# Shaping a minibinder against a STAS/SEC14 domain protein

The target is a STAS/SEC14 domain-containing protein from Bacillales. Its site spans several helices, strands and loops, and faces a 69-residue minibinder.

Target sequence: MLTFIPSRDESTIAVEFSGTTTKEDAEKLEQYVKERFGENQEFNIFAKMHDVDGTTLMGMAYGMKFDAKRWSQFRKFAVVTDLKWLEAVTELGKFLPGLEARHFDKGEEEAAWAWLMD

Starting binder: SLSEEELFSFFFLGEFVNRALSLLARARARGGDAEASRELREIIERVGRENPRLAELLRRMVEELEREQ

Folding the sequences together gives this model.
């Protein structure tokens, strides 16, 4: 399930992921981004991730469609999690030009916001 | 075998991983980049400590991407 949470920055989408994500989660995310950033405005992502079970087939398909459509709009991606496998996956960001991705532990939300707003 | 539903739990990470693995697979297929290969192996191993099914899927994705080069 994707849930919107309060953002500290107009250029940053703040979300929480837990359990299983679905097509509906992808559709509400697309609607939110379209209304606030259109097709061209860059934005950051603050994502809290915990108790993740996966995504449905349709959730994955629609989520990947969202990511591919909006890839050029992504600037900074802060992943806040205690899941060590997510920390490891985030390190793949070192191979991606034009995007900055960083992991933060759950106790480091203030550092995450400071980095996103820098 | 792992289903695509188990590939990644988050919308932002799916394309992120796909693009990173594609760049690494291309680099390895062109003549081998020892540093990139070591880093990829270490990342997959750390994923596997908590999520062995995802680690296996990442290995298979890299192999498939390399065959397509």
């Amino acid at each position: 399930m994707l849930t919107f949470i309060p953002s500290r920055d107009e250029s940053t989408i703040a979300v929480e992921f837990s359990g299983t994500t679905t097509k509906e989660d992808a559709e509400k995310l697309e609607q939110y981004v379209k209304e606030r950033f259109g097709e061209n405005q860059e934005f950051n992502i603050f994502a809290k991730m915990h108790d993740v079970d996966g995504t449905t087939l349709m959730g994955m398909a629609y989520g990947m469609k969202f990511d591919a459509k909006r890839w050029s709009q992504f600037r900074k991606f802060a992943v806040v999690t205690d899941l060590k496998w997510l920390e490891a996956v985030t390190e793949l960001g070192k191979f991606l030009p034009g995007l900055e991705a960083r992991h933060f532990d759950k106790g480091e939300e203030e550092a995450a916001w400071a980095w996103l707003m820098d | 075998s792992l289903s695509e539903e188990e590939l990644f739990s988050f919308f932002f990470l799916g394309e992120f991983v796909n693009r990173a693995l594609s760049l690494l697979a291309r680099a390895r297929a062109r003549g081998g980049d020892a540093e990139a290969s070591r880093e990829l192996r270490e990342i997959i191993e750390r994923v596997g400590r908590e999520n062995p099914r995802l680690a296996e899927l990442l290995r298979r994705m890299v192999e498939e991407l390399e065959r397509e080069q």

However plausible, the structures and binding effects described here are all computed, not measured.

## Where the first helix begins

Problem: How does Glu5Leu + Phe12Arg fare against the starting binder?

Solution: It is predicted to fare about equally, so the start remains the current lead. Position 5 loses a backbone hydrogen bond to target Thr55, and position 12 leaves a hydrophobic cluster including target Phe17, Leu29 and Ile45. The binder shifts, and new contacts elsewhere may compensate.

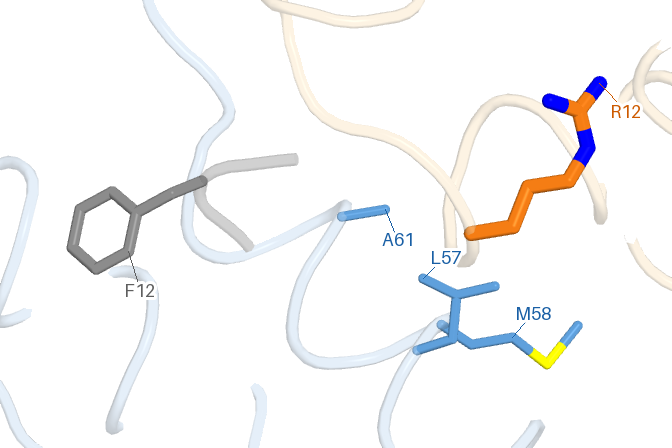
Phe12Arg near target Leu57, Met58 and Ala61, with the old binder overlaid on the new pose (old side chain gray, new orange, target blue). Each close-up shows one of several predicted models, with close polar atoms joined by dashes; the text goes by what most predictions agree on, which may be fewer bonds.

Problem: Is Phe11Arg + Pro12's introduction, Phe12Pro, likely to make the binder stickier?

Solution: Yes, far stickier by prediction, and this becomes the current lead. Arg11 forms a salt bridge with target Glu30, while Pro12 rests against target Leu29 and Ile45. The binder repositions, bringing its Phe10 against target strand residues Leu2, Val15 and Ala47. That reseating may explain the gain, though neither change can be credited alone.

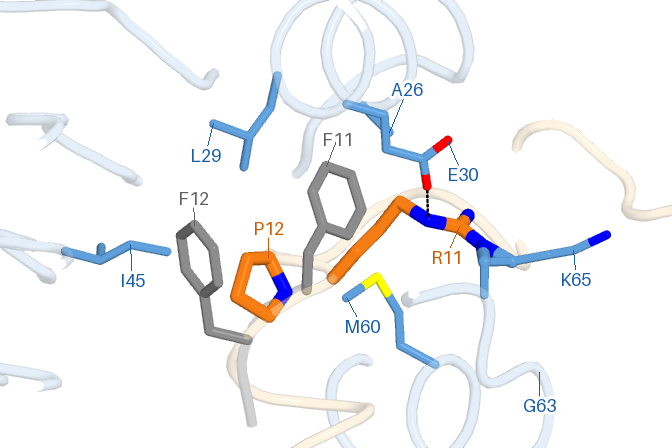
Phe11Arg + Phe12Pro with target Ala26, Leu29, Glu30 and Ile45.

Problem: With Phe10Leu, is binding tightened or loosened?

Solution: Greatly loosened, the prediction says. From the binder's loop, Phe10 reaches a pocket including target Phe17, Met49 and Phe77. The smaller leucine probably cannot fill it, and no reliable binding arrangement emerges.

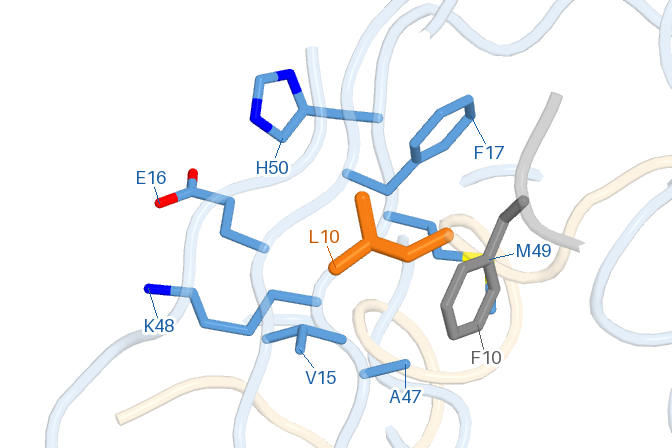
Phe10Leu overlaid on the earlier pose, with target Val15, Phe17 and Met49.

## Along the helical faces

Problem: Does Ile43Val give the target a stronger partner?

Solution: No, a far weaker one is predicted. Ile43, in the second helix, lies against target Glu91 and Leu92. Valine is only one carbon smaller, yet the binder's placement becomes uncertain, suggesting that reach matters here.

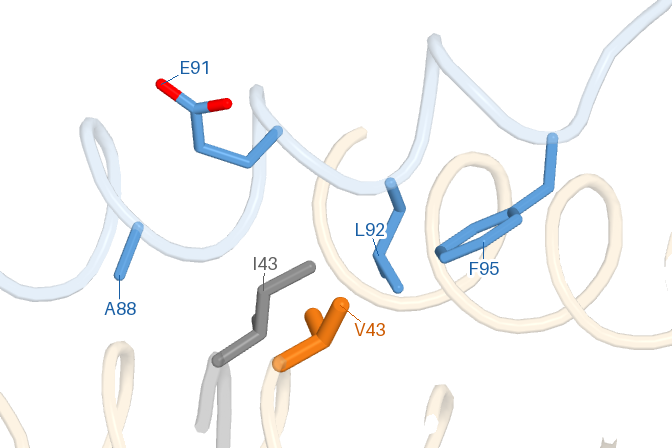
Ile43Val overlaid on the earlier pose, with target Glu91 and Leu92.

Problem: What happens to affinity with Gly14Leu + Phe16Lys?

Solution: Predicted affinity falls sharply, with no dependable pose. In the first helix, Gly14 only grazes target Met60 and Ala61, whereas Phe16 nestles among target Trp71, Leu92 and Leu96. Leucine may crowd the interface, or lysine may bring charge into an oily pocket.

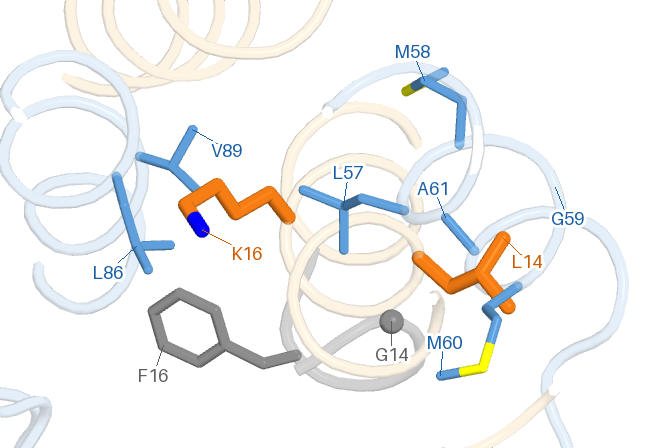
Gly14Leu + Phe16Lys overlaid on the earlier pose, with target Met60, Ala61 and Val89.

Problem: Could Leu58Met cost the binder some grip?

Solution: No, the modelled grip tightens, and the change is kept. This third-helix position touches the target's Met58 before and after, while binder Phe8 gains contact with target Lys23. Flexible methionine may fit more comfortably, but the contacts reveal little.

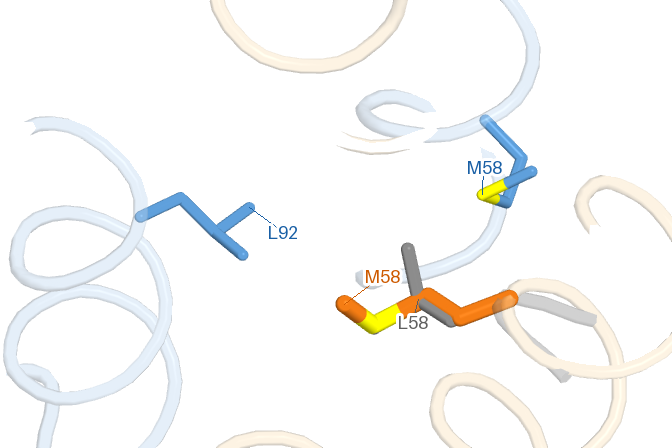
Leu58Met with target Met58 and Leu92.

## The N-terminal loop and its neighbours

Problem: How does Phe10Tyr compare with the current lead?

Solution: It is predicted to fare far worse. Tyrosine hydrogen-bonds to the backbone of target Gly19 and Asp53 but abandons most of the hydrophobic pocket. Its hydroxyl presumably resists burial there.

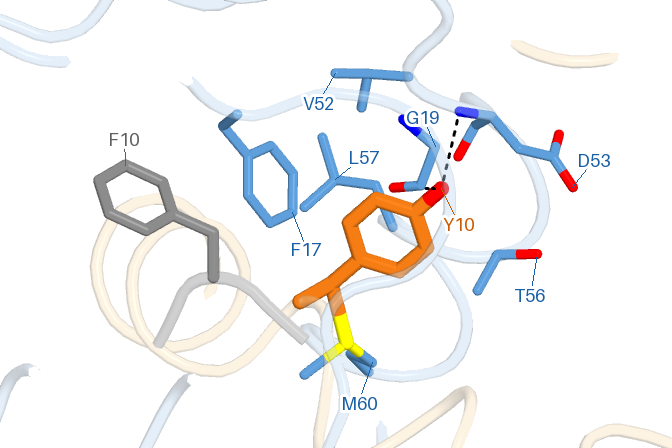
Phe10Tyr with target Phe17, Gly19 and Asp53.

Problem: Should we expect a stickier binder from Leu13Ala?

Solution: No, expect a far less sticky one. Leu13, in the first helix, fits against target Met49, Leu57, Phe77 and Leu86. Alanine merely brushes target Leu57 and Phe77, probably leaving a cavity.

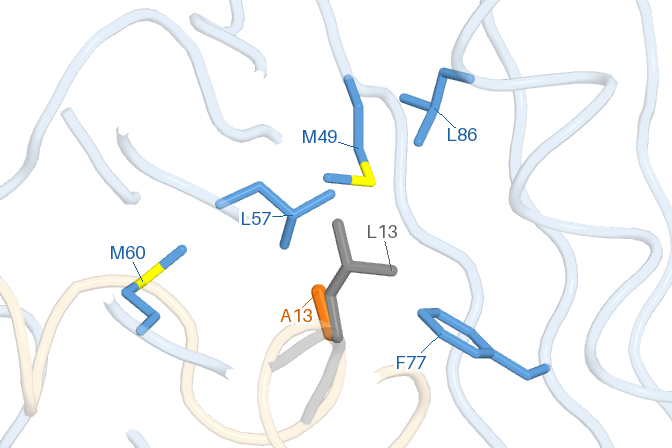
Leu13Ala with target Met49, Leu57, Phe77 and Leu86.

Problem: Does Leu2Val tighten or loosen binding?

Solution: Neither appreciably, by prediction, so leucine stays. Neither side chain at this loop position makes lasting contact with the target, which may explain the indifference.

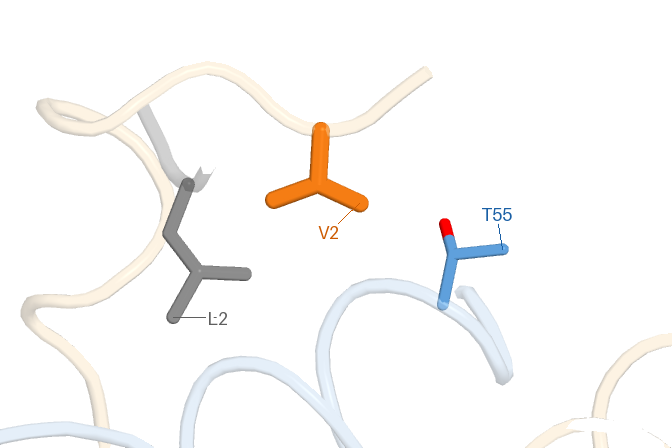
Leu2Val near target Thr55, with the old binder overlaid on the new pose.

Problem: Would Phe10Gln make a stronger partner?

Solution: No, the computed partner is far weaker. Glutamine finds no stable contact where the ring lay among target Val15, Phe17 and Met49. A polar amide seems poorly suited to that lining.

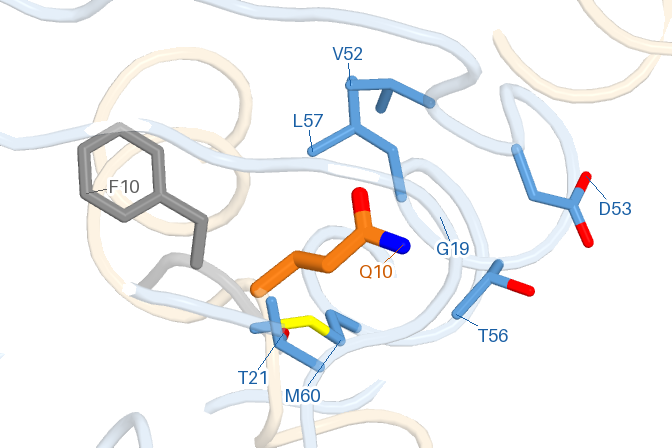
Phe10Gln with target Gly19, Val52 and Leu57.

Problem: How does affinity respond to Glu6Gly + Glu15Arg?

Solution: Computed affinity drops steeply, and the binder cannot be placed reliably. Its Glu6 scarcely meets target Gly59, while its Glu15 leans on target Trp71. A floppier loop or the reversed charge on the helix could be responsible.

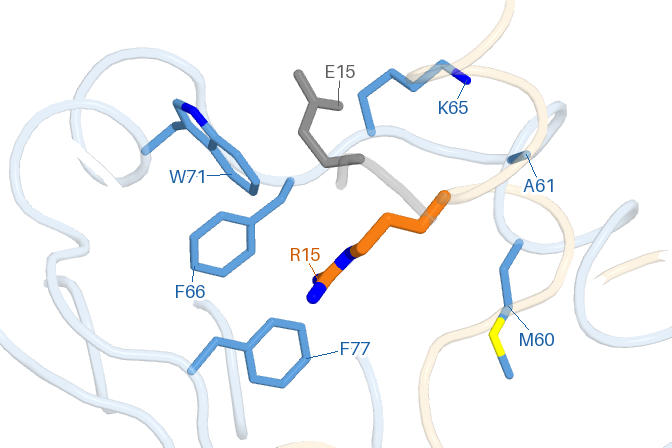
Glu15Arg overlaid on the earlier pose, with target Lys65, Phe66 and Trp71.

Problem: Might Ser3Pro + Phe10Tyr cost some grip?

Solution: Yes, the predicted grip loosens greatly. Position 3 has no lasting contact either way, while Tyr10 trades the pocket for target Leu57 and Met60. Since Phe10Tyr alone does similar harm, it is the likely cause.

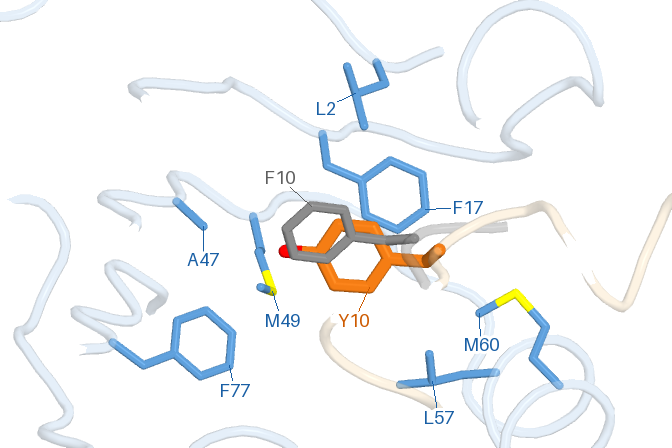
Phe10Tyr with target Phe17, Leu57 and Met60.

## The third helix

Problem: How does Leu54Val fare against the current lead?

Solution: It fares better in prediction and is carried forward. Valine keeps leucine's neighbours, target Gly54, Met58 and Trp85, while binder Phe8, Ser9 and Phe10 gain target Ala26, Leu57 and Ile45, respectively. The shorter side chain may let the loop settle closer.

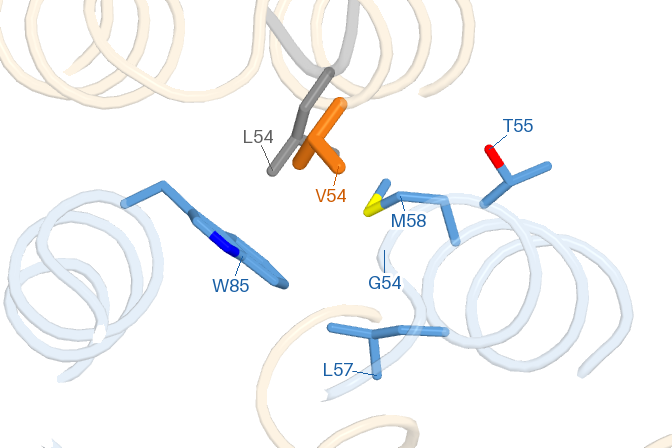
Leu54Val with target Gly54, Met58 and Trp85.

## The first helix and adjoining loop

Problem: Is Phe16Ile + Asn18Arg likely to add stickiness?

Solution: No, it is predicted to be less sticky. Isoleucine keeps part of the ring's pocket but loses target Val89, Thr90, Gly93 and Ala101. Arg18 gives up hydrogen bonds to the backbone of target Ala61 and Met64 and approaches the target's similarly charged Lys65. Either change could hurt.

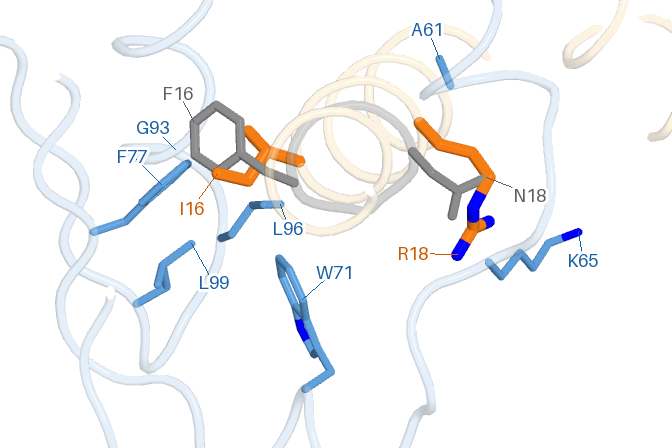
Phe16Ile + Asn18Arg with target Ala61, Lys65, Trp71 and Leu96.

Problem: With Glu15Trp + Phe16Tyr, is binding tighter or looser?

Solution: Looser, as modelled. Trp15 gains target Trp71 and Phe74 but forfeits glutamate's salt bridge to target Arg70. Tyr16 keeps most pocket contacts and hydrogen-bonds to the backbone of target Thr90 and Gly93. These gains may not repay losing the charge pair and burying a hydroxyl.

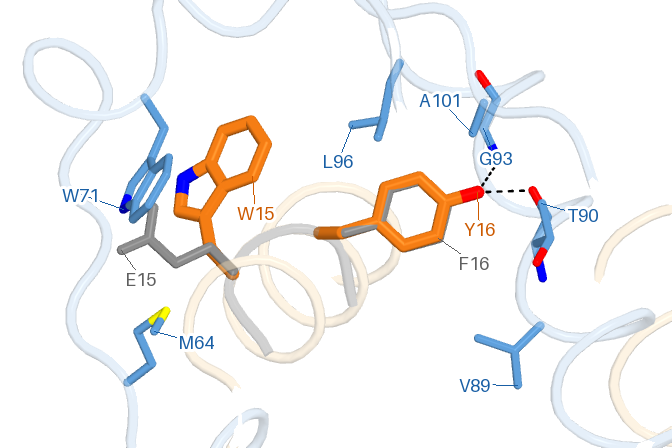
Glu15Trp + Phe16Tyr with target Trp71, Thr90 and Gly93.

Problem: Does Glu15Pro + Phe16Leu offer the target a stronger partner?

Solution: No, a far weaker one is expected. The bridge to target Arg70 disappears, and leucine reaches less of the pocket. Proline, tolerated near a helix's start, may also distort it this far in.

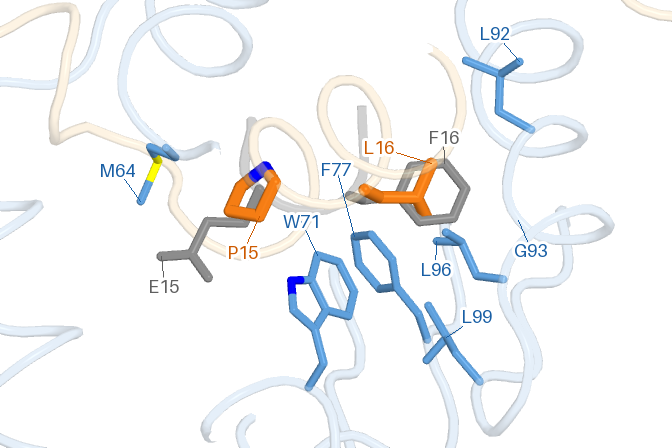
Glu15Pro + Phe16Leu with target Met64, Trp71 and Leu92.

Problem: What does Pro12Leu + Arg19Leu do to affinity?

Solution: Predicted affinity falls a long way. Leu12 exchanges target Leu29 for Trp71 and Phe74, while position 19 loses target Trp71. Binder Phe8 also loses its backbone hydrogen bond to target Thr21, suggesting that the loop is displaced.

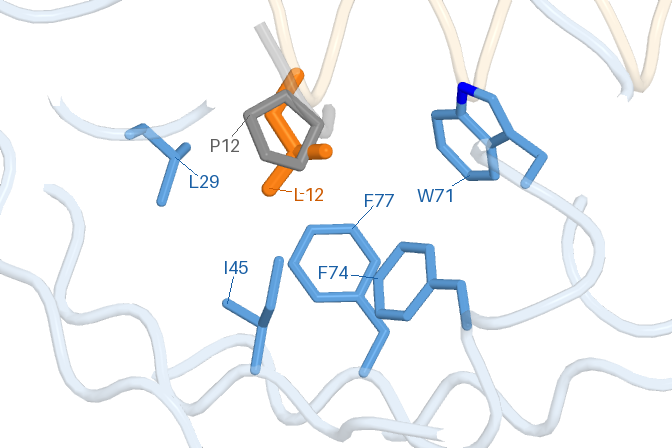
Pro12Leu with target Leu29, Ile45, Trp71 and Phe74.

Problem: Could Phe10Leu, now applied to this lead, cost it some grip?

Solution: Yes, the modelled grip is far looser. Leucine keeps target Phe17 but otherwise leaves the pocket for target Thr56, Leu57 and Met60. Being hydrophobic is apparently not enough here.

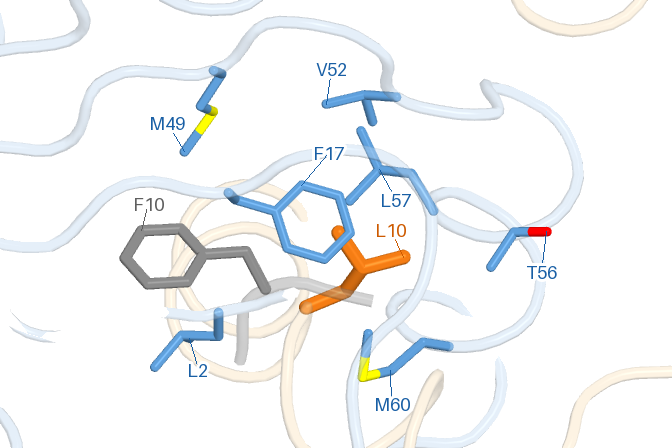
Phe10Leu with target Phe17, Thr56, Leu57 and Met60.

## The whole interface

The best design carries Phe11Arg + Phe12Pro + Leu54Val + Leu58Met and is predicted to bind far better than the start.

Final binder: SLSEEELFSFRPLGEFVNRALSLLARARARGGDAEASRELREIIERVGRENPRVAELMRRMVEELEREQ

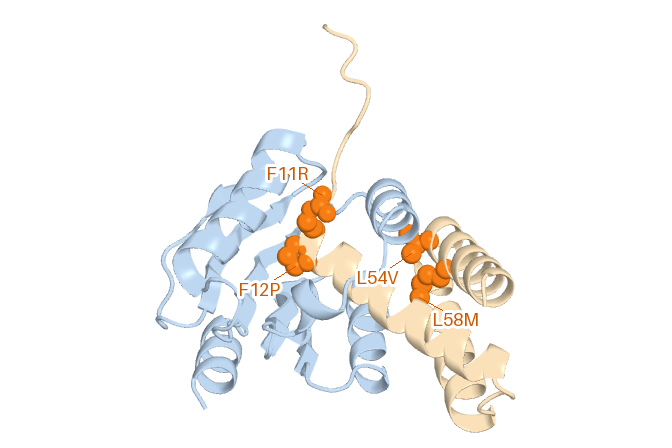
The final complex, target pale blue and binder pale orange, with side chains that differ from the start as orange spheres.

The predictions favor phenylalanine at binder positions 10 and 16, each in a hydrophobic pocket, supported by Leu13 and Ile43. The case is clearest at 10, where leucine, tyrosine and glutamine all fare far worse; position 16 changes only alongside others.

They also favor Arg11 with Pro12 at the start of the first helix, and compact Val54 and flexible Met58 in the third. Arg11's bridge to target Glu30 is absent from the final complex, so the pair may matter more for seating the binder than for charge.

They argue against trimming positions 13 or 43 and against trading pocket packing for hydrogen bonds. More tentatively, they favor keeping Glu15 and Asn18 for their polar contacts, and avoiding further positive charge near target Lys65 and Arg70.